User: The target is a DinB-like domain-containing protein from a Planctomycetota bacterium.

Target sequence: MNDSSAPLQLSSAEHLSRSLAAITALCEQVPEDQGSVRPETDSWSLNEILGHLLDEEREDFRARIQLLLEDPCEEWPAIDPETWVEERQYRHRSTRELLRLFQDERQRSIGWLRSLDDPDWYREKEHPSGSFSLRAGDLLLSWVAHDLAHIKQLARWHLSQNAEGFDPFRDDYAF

Starting antibody Fv, each chain numbered sequentially: VH: QVQLVQSGAEVKKPGSSVKVSCKASGYGLMESPMHWVRQAPGQGLEWIGYILALFRVTEYNQKFKDKATITADESTNTAYMELSSLRSEDTAVYYCARESDVHHYWGQGTLVTVSS VL: DIQMTQSPSTLSASVGDRVTITCSASSSVNYNHWYQQKPGKAPKLLIYTTNKLASGVPARFSGSGSGTEFTLTISSLQPDDFATYYCHQANNFPQTFGQGTKVEVK

Backbone model:
């Protein structure tokens, strides 16, 4: 049951916990040799999506909300998540290792959110680009949305693999 | 690394429409705003709007709200801007631009010429 | 809409000159940004958040200002600096640019 009167940090922790379960289900049974497959040249593999989720957890959403709530005068360190996917070589890492690392970070995030006492979700900071400002609540809800967007991406990855091993059958009736 | 490659120049007649594409390479999802900016010949820069494709958020300069439609295809990392009911004053170079913490990337520009 | 008005519209200068371009906003903004554009090329970010150099921008460029008045300074003009410069604000939508300042050879 969703309680719209619940503190934002608690309702968001519930959303992030459910998203973790969904991401886990979409990734945990994928064979290790399939996790590096990119459906198209400019698409990420499953491993790259997991690595990206891991980076965003540690160095974007949790980090930026923490700084804004705890040290609002501190500058946000610049981040470059899309470049990090290649730099940190996620494509060919173990799918299960990446999933476990993400699960561990998410549990830390949920624990931290649940520990917050009356946080000021209206605290605001200029984005490092200088083009807009973000409130802590904007980041919190964007974090939840970010999970859902990547769950869509994981589903598209699975759809691209769906026909493998089912020849001569087709899946186009569903579209 | 990250590049924004736009579709080629277009010559269009008044009253028609055009769809300009902007393909991002080097990242797997459009998680930061993709802006559209135009520059008429001999003129300055005008902001049209942006899309944050991951979150399905668009924002428009009110001047262009009935002229431009900004969309994106997440599966191909491509943003689109469609201009409708073209008039001669819509002749311009149209740029896509992406901002990140570290970089501001611009496409090479797409010249749209509207003439009878 | 916040109007950004640059001065001057055109500036003739020689290599080695100190160049100053000003930008006036019609209402207060937290920050401005500066872009450089050469003919046939896309704009390039020079200064963001009023006074921060973008990656790869030479130290001869600097920005300053607050509120409604902002300044771009080139301490010693180089041949590569002949271009058009645009002031930009993104504090309020719509985002707006100044009309541009063309820096040309004297």

All structures and outcomes here are a model's predictions, plausible but never measured.

What does heavy R98K do to this CDR-H3 arginine's salt bridge with target E82?

Model: The mutant is expected to bind about as well as the start, which remains the running best. Lysine only grazes E82, so that bridge may be dispensable.

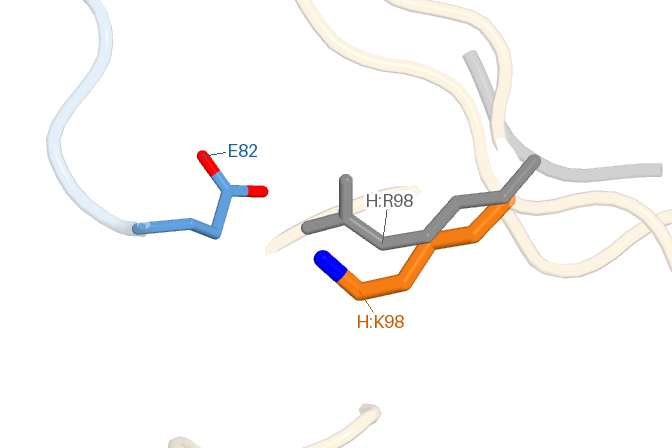
Heavy R98K beside target E82, with the old side chain gray, the new one orange and the target blue. Each close-up shows one of several predicted models, with close polar atoms joined by dashes; only those that persist from model to model count as bonds in the text.

User: What about heavy L54G+D101Y? L54 brushes target H146 and A149. D101 salt-bridges target R64, hydrogen-bonds to H127 and the I79 backbone, and lies against A78, I79 and P128.

Model: A much weaker binder is expected, and it cannot be placed reliably on the target. Losing the aspartate's polar network is the likely cause, though the glycine may contribute.

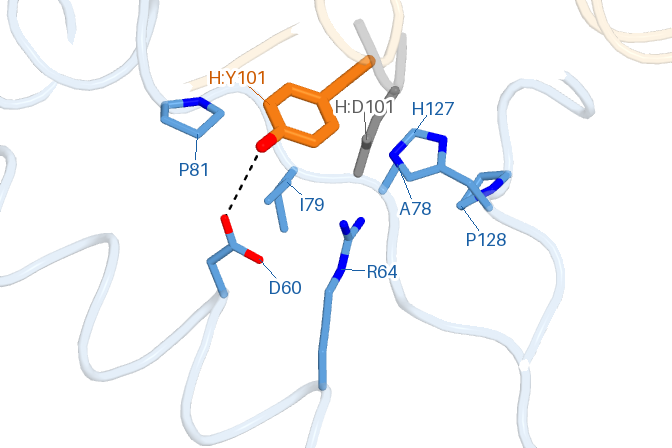
Heavy D101Y with target R64, I79, H127 and P128.

User: And heavy L29H+L54F? L29 has no lasting target contact, and L54 only a faint one.

Model: Predicted binding hardly changes, so neither is kept. The phenylalanine rests against target H146, A149 and H150, and the histidine skims H150 and Q153, apparently to little benefit.

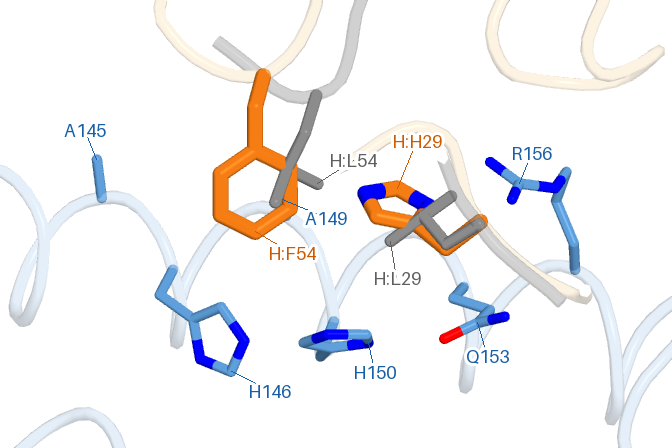
Heavy L29H+L54F near target H146, A149, H150 and Q153.

User: How does heavy G28P+M30F fare? Neither CDR-H1 residue consistently touches the target.

Model: It is expected to be a stronger binder and becomes the running best. Proline meets target W44, while phenylalanine covers A149 and H150. Both probably bury surface, and proline may stiffen the loop, but their effects are not separated here.

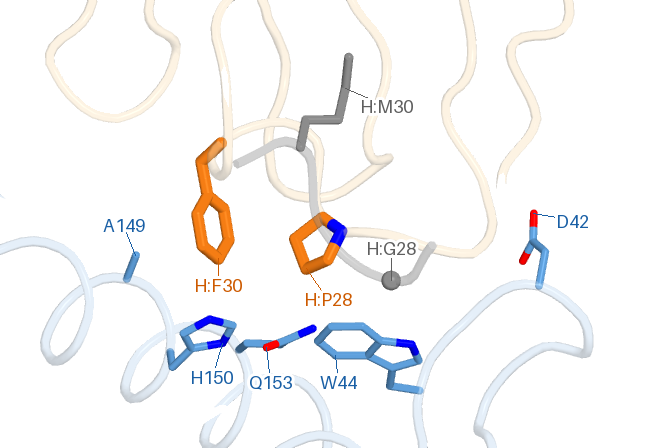
Heavy G28P+M30F with target W44, A149 and H150.

User: Next is heavy Y27R+L54Y. Y27 sits against target W44, H52 and E82, and L54 now against A145.

Model: Expect a weaker binder, so both are dropped. Arginine adds a salt bridge to target E56, and tyrosine a hydrogen bond to the H146 backbone. However, heavy P28 shifts from target W44 to H150 and Q153, heavy F30 loses target H150, and heavy S100 loses its bond to target E82. The rearrangement may cost more than the new bonds repay.

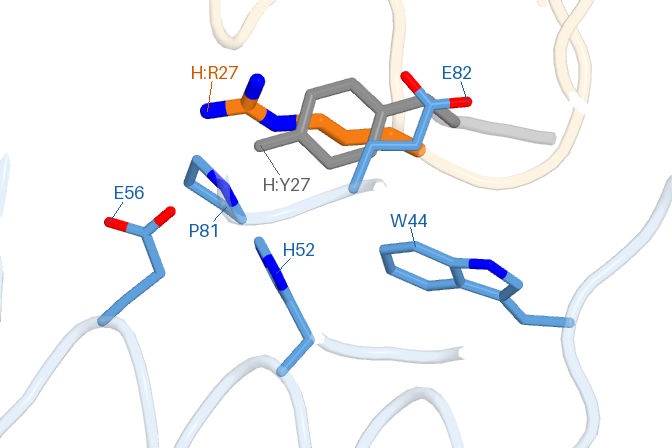
Heavy Y27R among target W44, H52, E56 and E82.

User: What of heavy Y27F + light A90V? Y27 has those same neighbours, and A90 in CDR-L3 touches target S131.

Model: This mutant is expected to match the running best, which stays. Phenylalanine keeps the tyrosine's contacts and adds target P81, while valine also reaches G130. The tyrosine hydroxyl seems unnecessary.

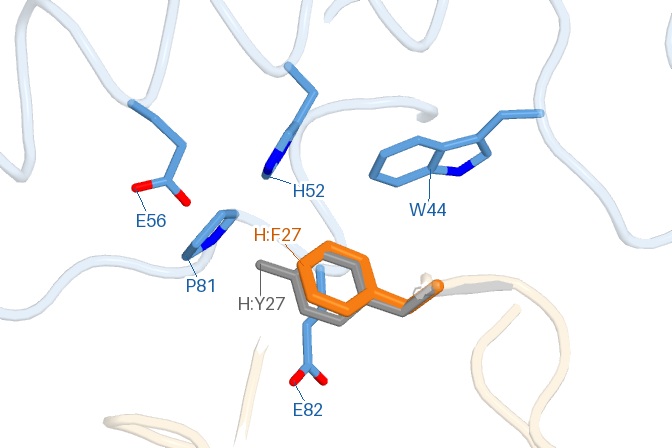
Heavy Y27F among target W44, H52, P81 and E82.

User: And heavy F30Y + light N91K? F30 covers target A149 and H150, and N91 just reaches target E126.

Model: The pair is expected to make a weaker binder and is set aside. Tyrosine keeps A149 but loses H150, and lysine finds no stable partner. The hydroxyl may suit this patch poorly, though either substitution could be responsible.

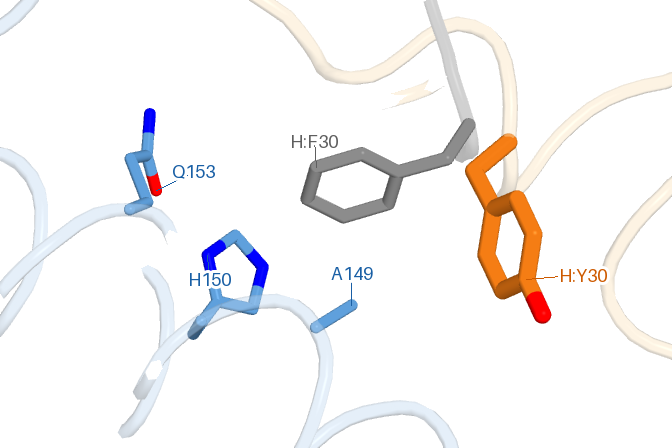
Heavy F30Y near target A149, H150 and Q153.

User: What happens with heavy F55I + light A90V? F55 in CDR-H2 grazes target A145, and A90 touches target S131.

Model: No real change in binding is expected, and neither carries forward. Isoleucine loses the faint contact and valine still meets S131, suggesting both positions tolerate some variation.

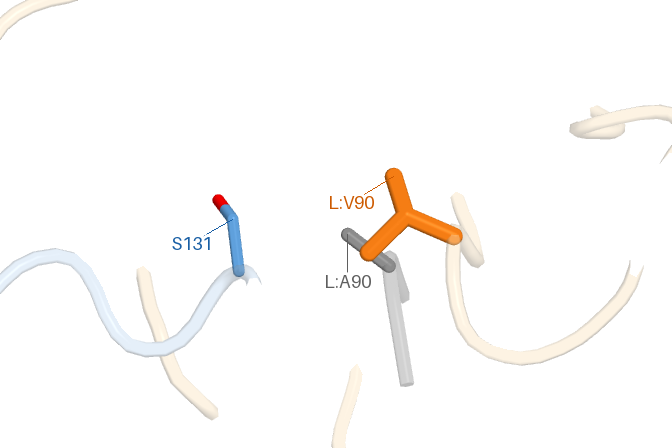
Light A90V beside target S131.

User: How about heavy V102I + light N30K? V102 leans on target D80, and N30 in CDR-L1 hydrogen-bonds to target E126.

Model: Together they give what is expected to be a stronger binder, the new running best. Isoleucine stays against D80, while lysine lies along E126 and forms a salt bridge. Charge pairing is a plausible reason, but the larger isoleucine may also help.

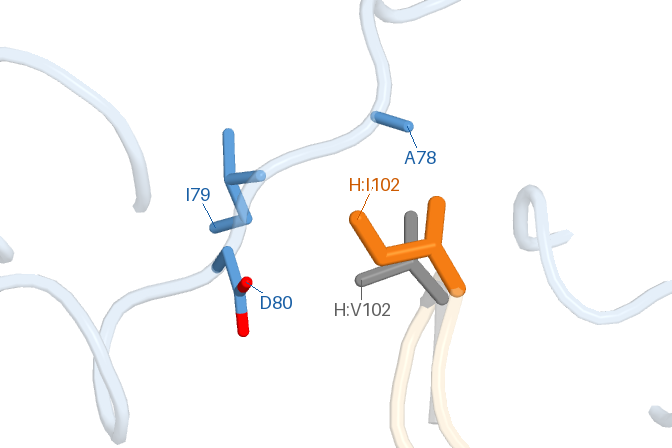
Heavy V102I with target A78, I79 and D80.

User: Then heavy F30P + light A90S? F30 covers target A149 and H150, while A90 now only skims target S131.

Model: That is expected to be a far weaker binder, and both are discarded. Serine hydrogen-bonds to S131, and heavy E99 gains a bond to target S129, but proline makes no lasting contact. Uncovering the target's helix probably outweighs those gains.

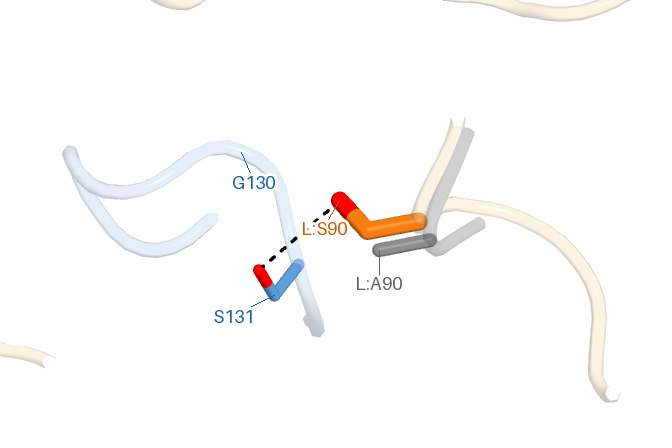
Light A90S beside target G130 and S131.

User: What does heavy F30M do alone, replacing the ring on target A149 and H150?

Model: This reversal is expected to yield a weaker binder, so phenylalanine stays. Methionine touches both residues, although light N91 loses a hydrogen bond to the target G130 backbone. A rigid, flat ring probably fits here better than a flexible chain.

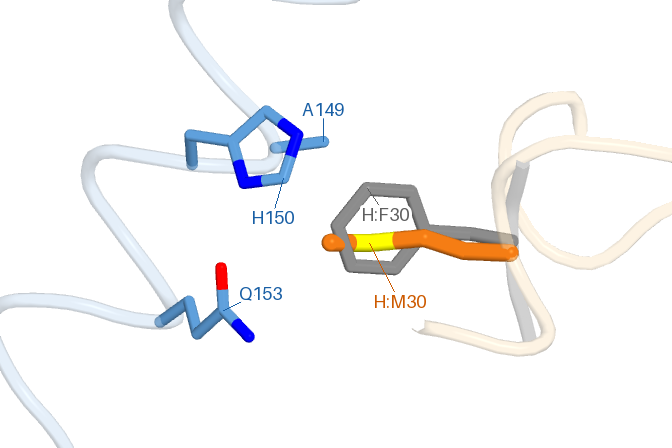
Heavy F30M near target A149, H150 and Q153.

User: And heavy H103R + light N91F? H103 hydrogen-bonds to target D80, and N91 to the target G130 backbone.

Model: A stronger binder is expected, and it takes over as the running best. Arginine salt-bridges D80 and touches target T83. Phenylalanine spreads across target E126, G130, S131 and F132, and light H33 now meets target G130. Charge pairing and broader packing could each contribute.

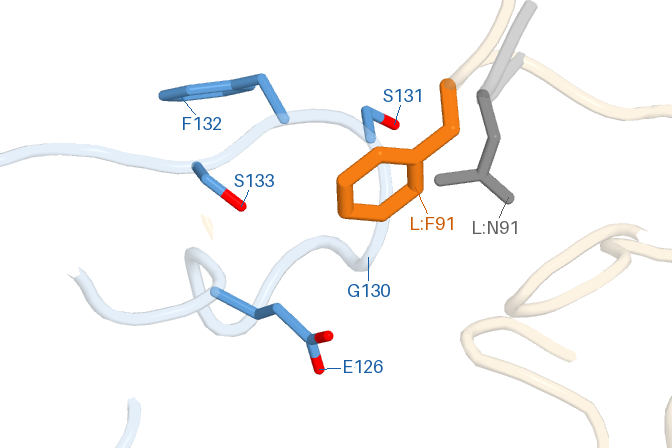
Light N91F with target E126, G130, S131 and F132.

User: What about heavy F30S + light H33T? F30 rests on target A149 and H150, and H33 on target G130.

Model: The mutant is expected to be a much weaker binder and is not kept. Neither smaller residue holds a contact. Light F91 also loses target G130 and S131, and heavy S100 its bond to target E82, so packing probably suffers in both chains.

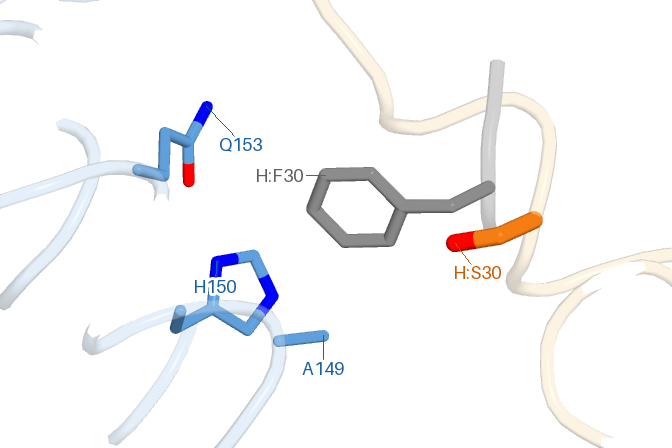
Heavy F30S near target A149, H150 and Q153.

User: And heavy V57K, at a CDR-H2 position with no consistent target contact?

Model: It is expected to be a stronger binder and becomes the running best. Lysine makes no stable contact either, so the contacts do not explain the gain.

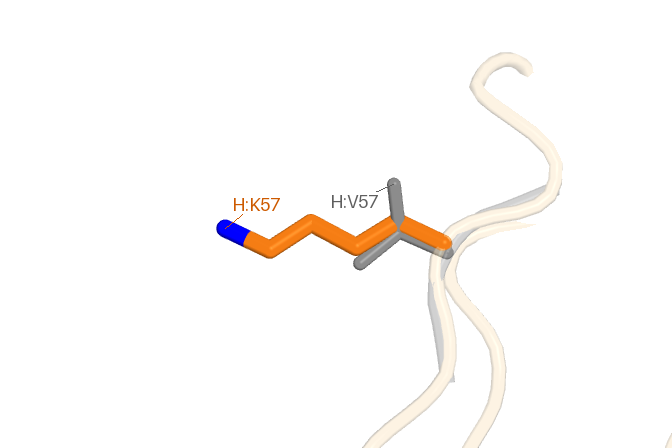
Heavy V57K, with no target residue close enough to draw.

User: Which design is best overall?

Model: The one carrying heavy G28P+M30F+V57K+V102I+H103R and light N30K+N91F, expected to be a far stronger binder than the start.

Its sequence: VH: QVQLVQSGAEVKKPGSSVKVSCKASGYPLFESPMHWVRQAPGQGLEWIGYILALFRKTEYNQKFKDKATITADESTNTAYMELSSLRSEDTAVYYCARESDIRHYWGQGTLVTVSS VL: DIQMTQSPSTLSASVGDRVTITCSASSSVKYNHWYQQKPGKAPKLLIYTTNKLASGVPARFSGSGSGTEFTLTISSLQPDDFATYYCHQAFNFPQTFGQGTKVEVK

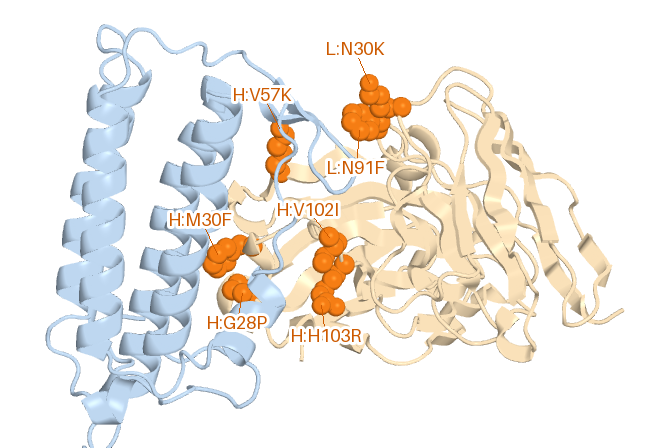
The final complex, with the target pale blue, the binder pale orange and changed side chains as orange spheres.

User: What does this target want from a binder?

Model: The predictions favor phenylalanine at heavy 30, over target A149 and H150, with an aromatic ring at heavy 27 and proline at heavy 28 against target W44. They favor keeping heavy D101 for its network with target R64, I79 and H127. Heavy E31, bonded to target H52, H146 and H150, and heavy E74, paired with target K152, also carry the modelled interface but are never varied.

Judging from paired substitutions, the target's acidic residues suit positive partners: arginine at heavy 103 for D80, beside isoleucine at heavy 102, and lysine at light 30 for E126. The target's G130 to F132 loop suits phenylalanine at light 91, with light H33 alongside. Lysine at heavy 57 is favored for unclear reasons.

The predictions discourage replacing heavy F30, especially with a small residue, putting a bulky ring at heavy 101, or adding polar bonds at the expense of existing packing.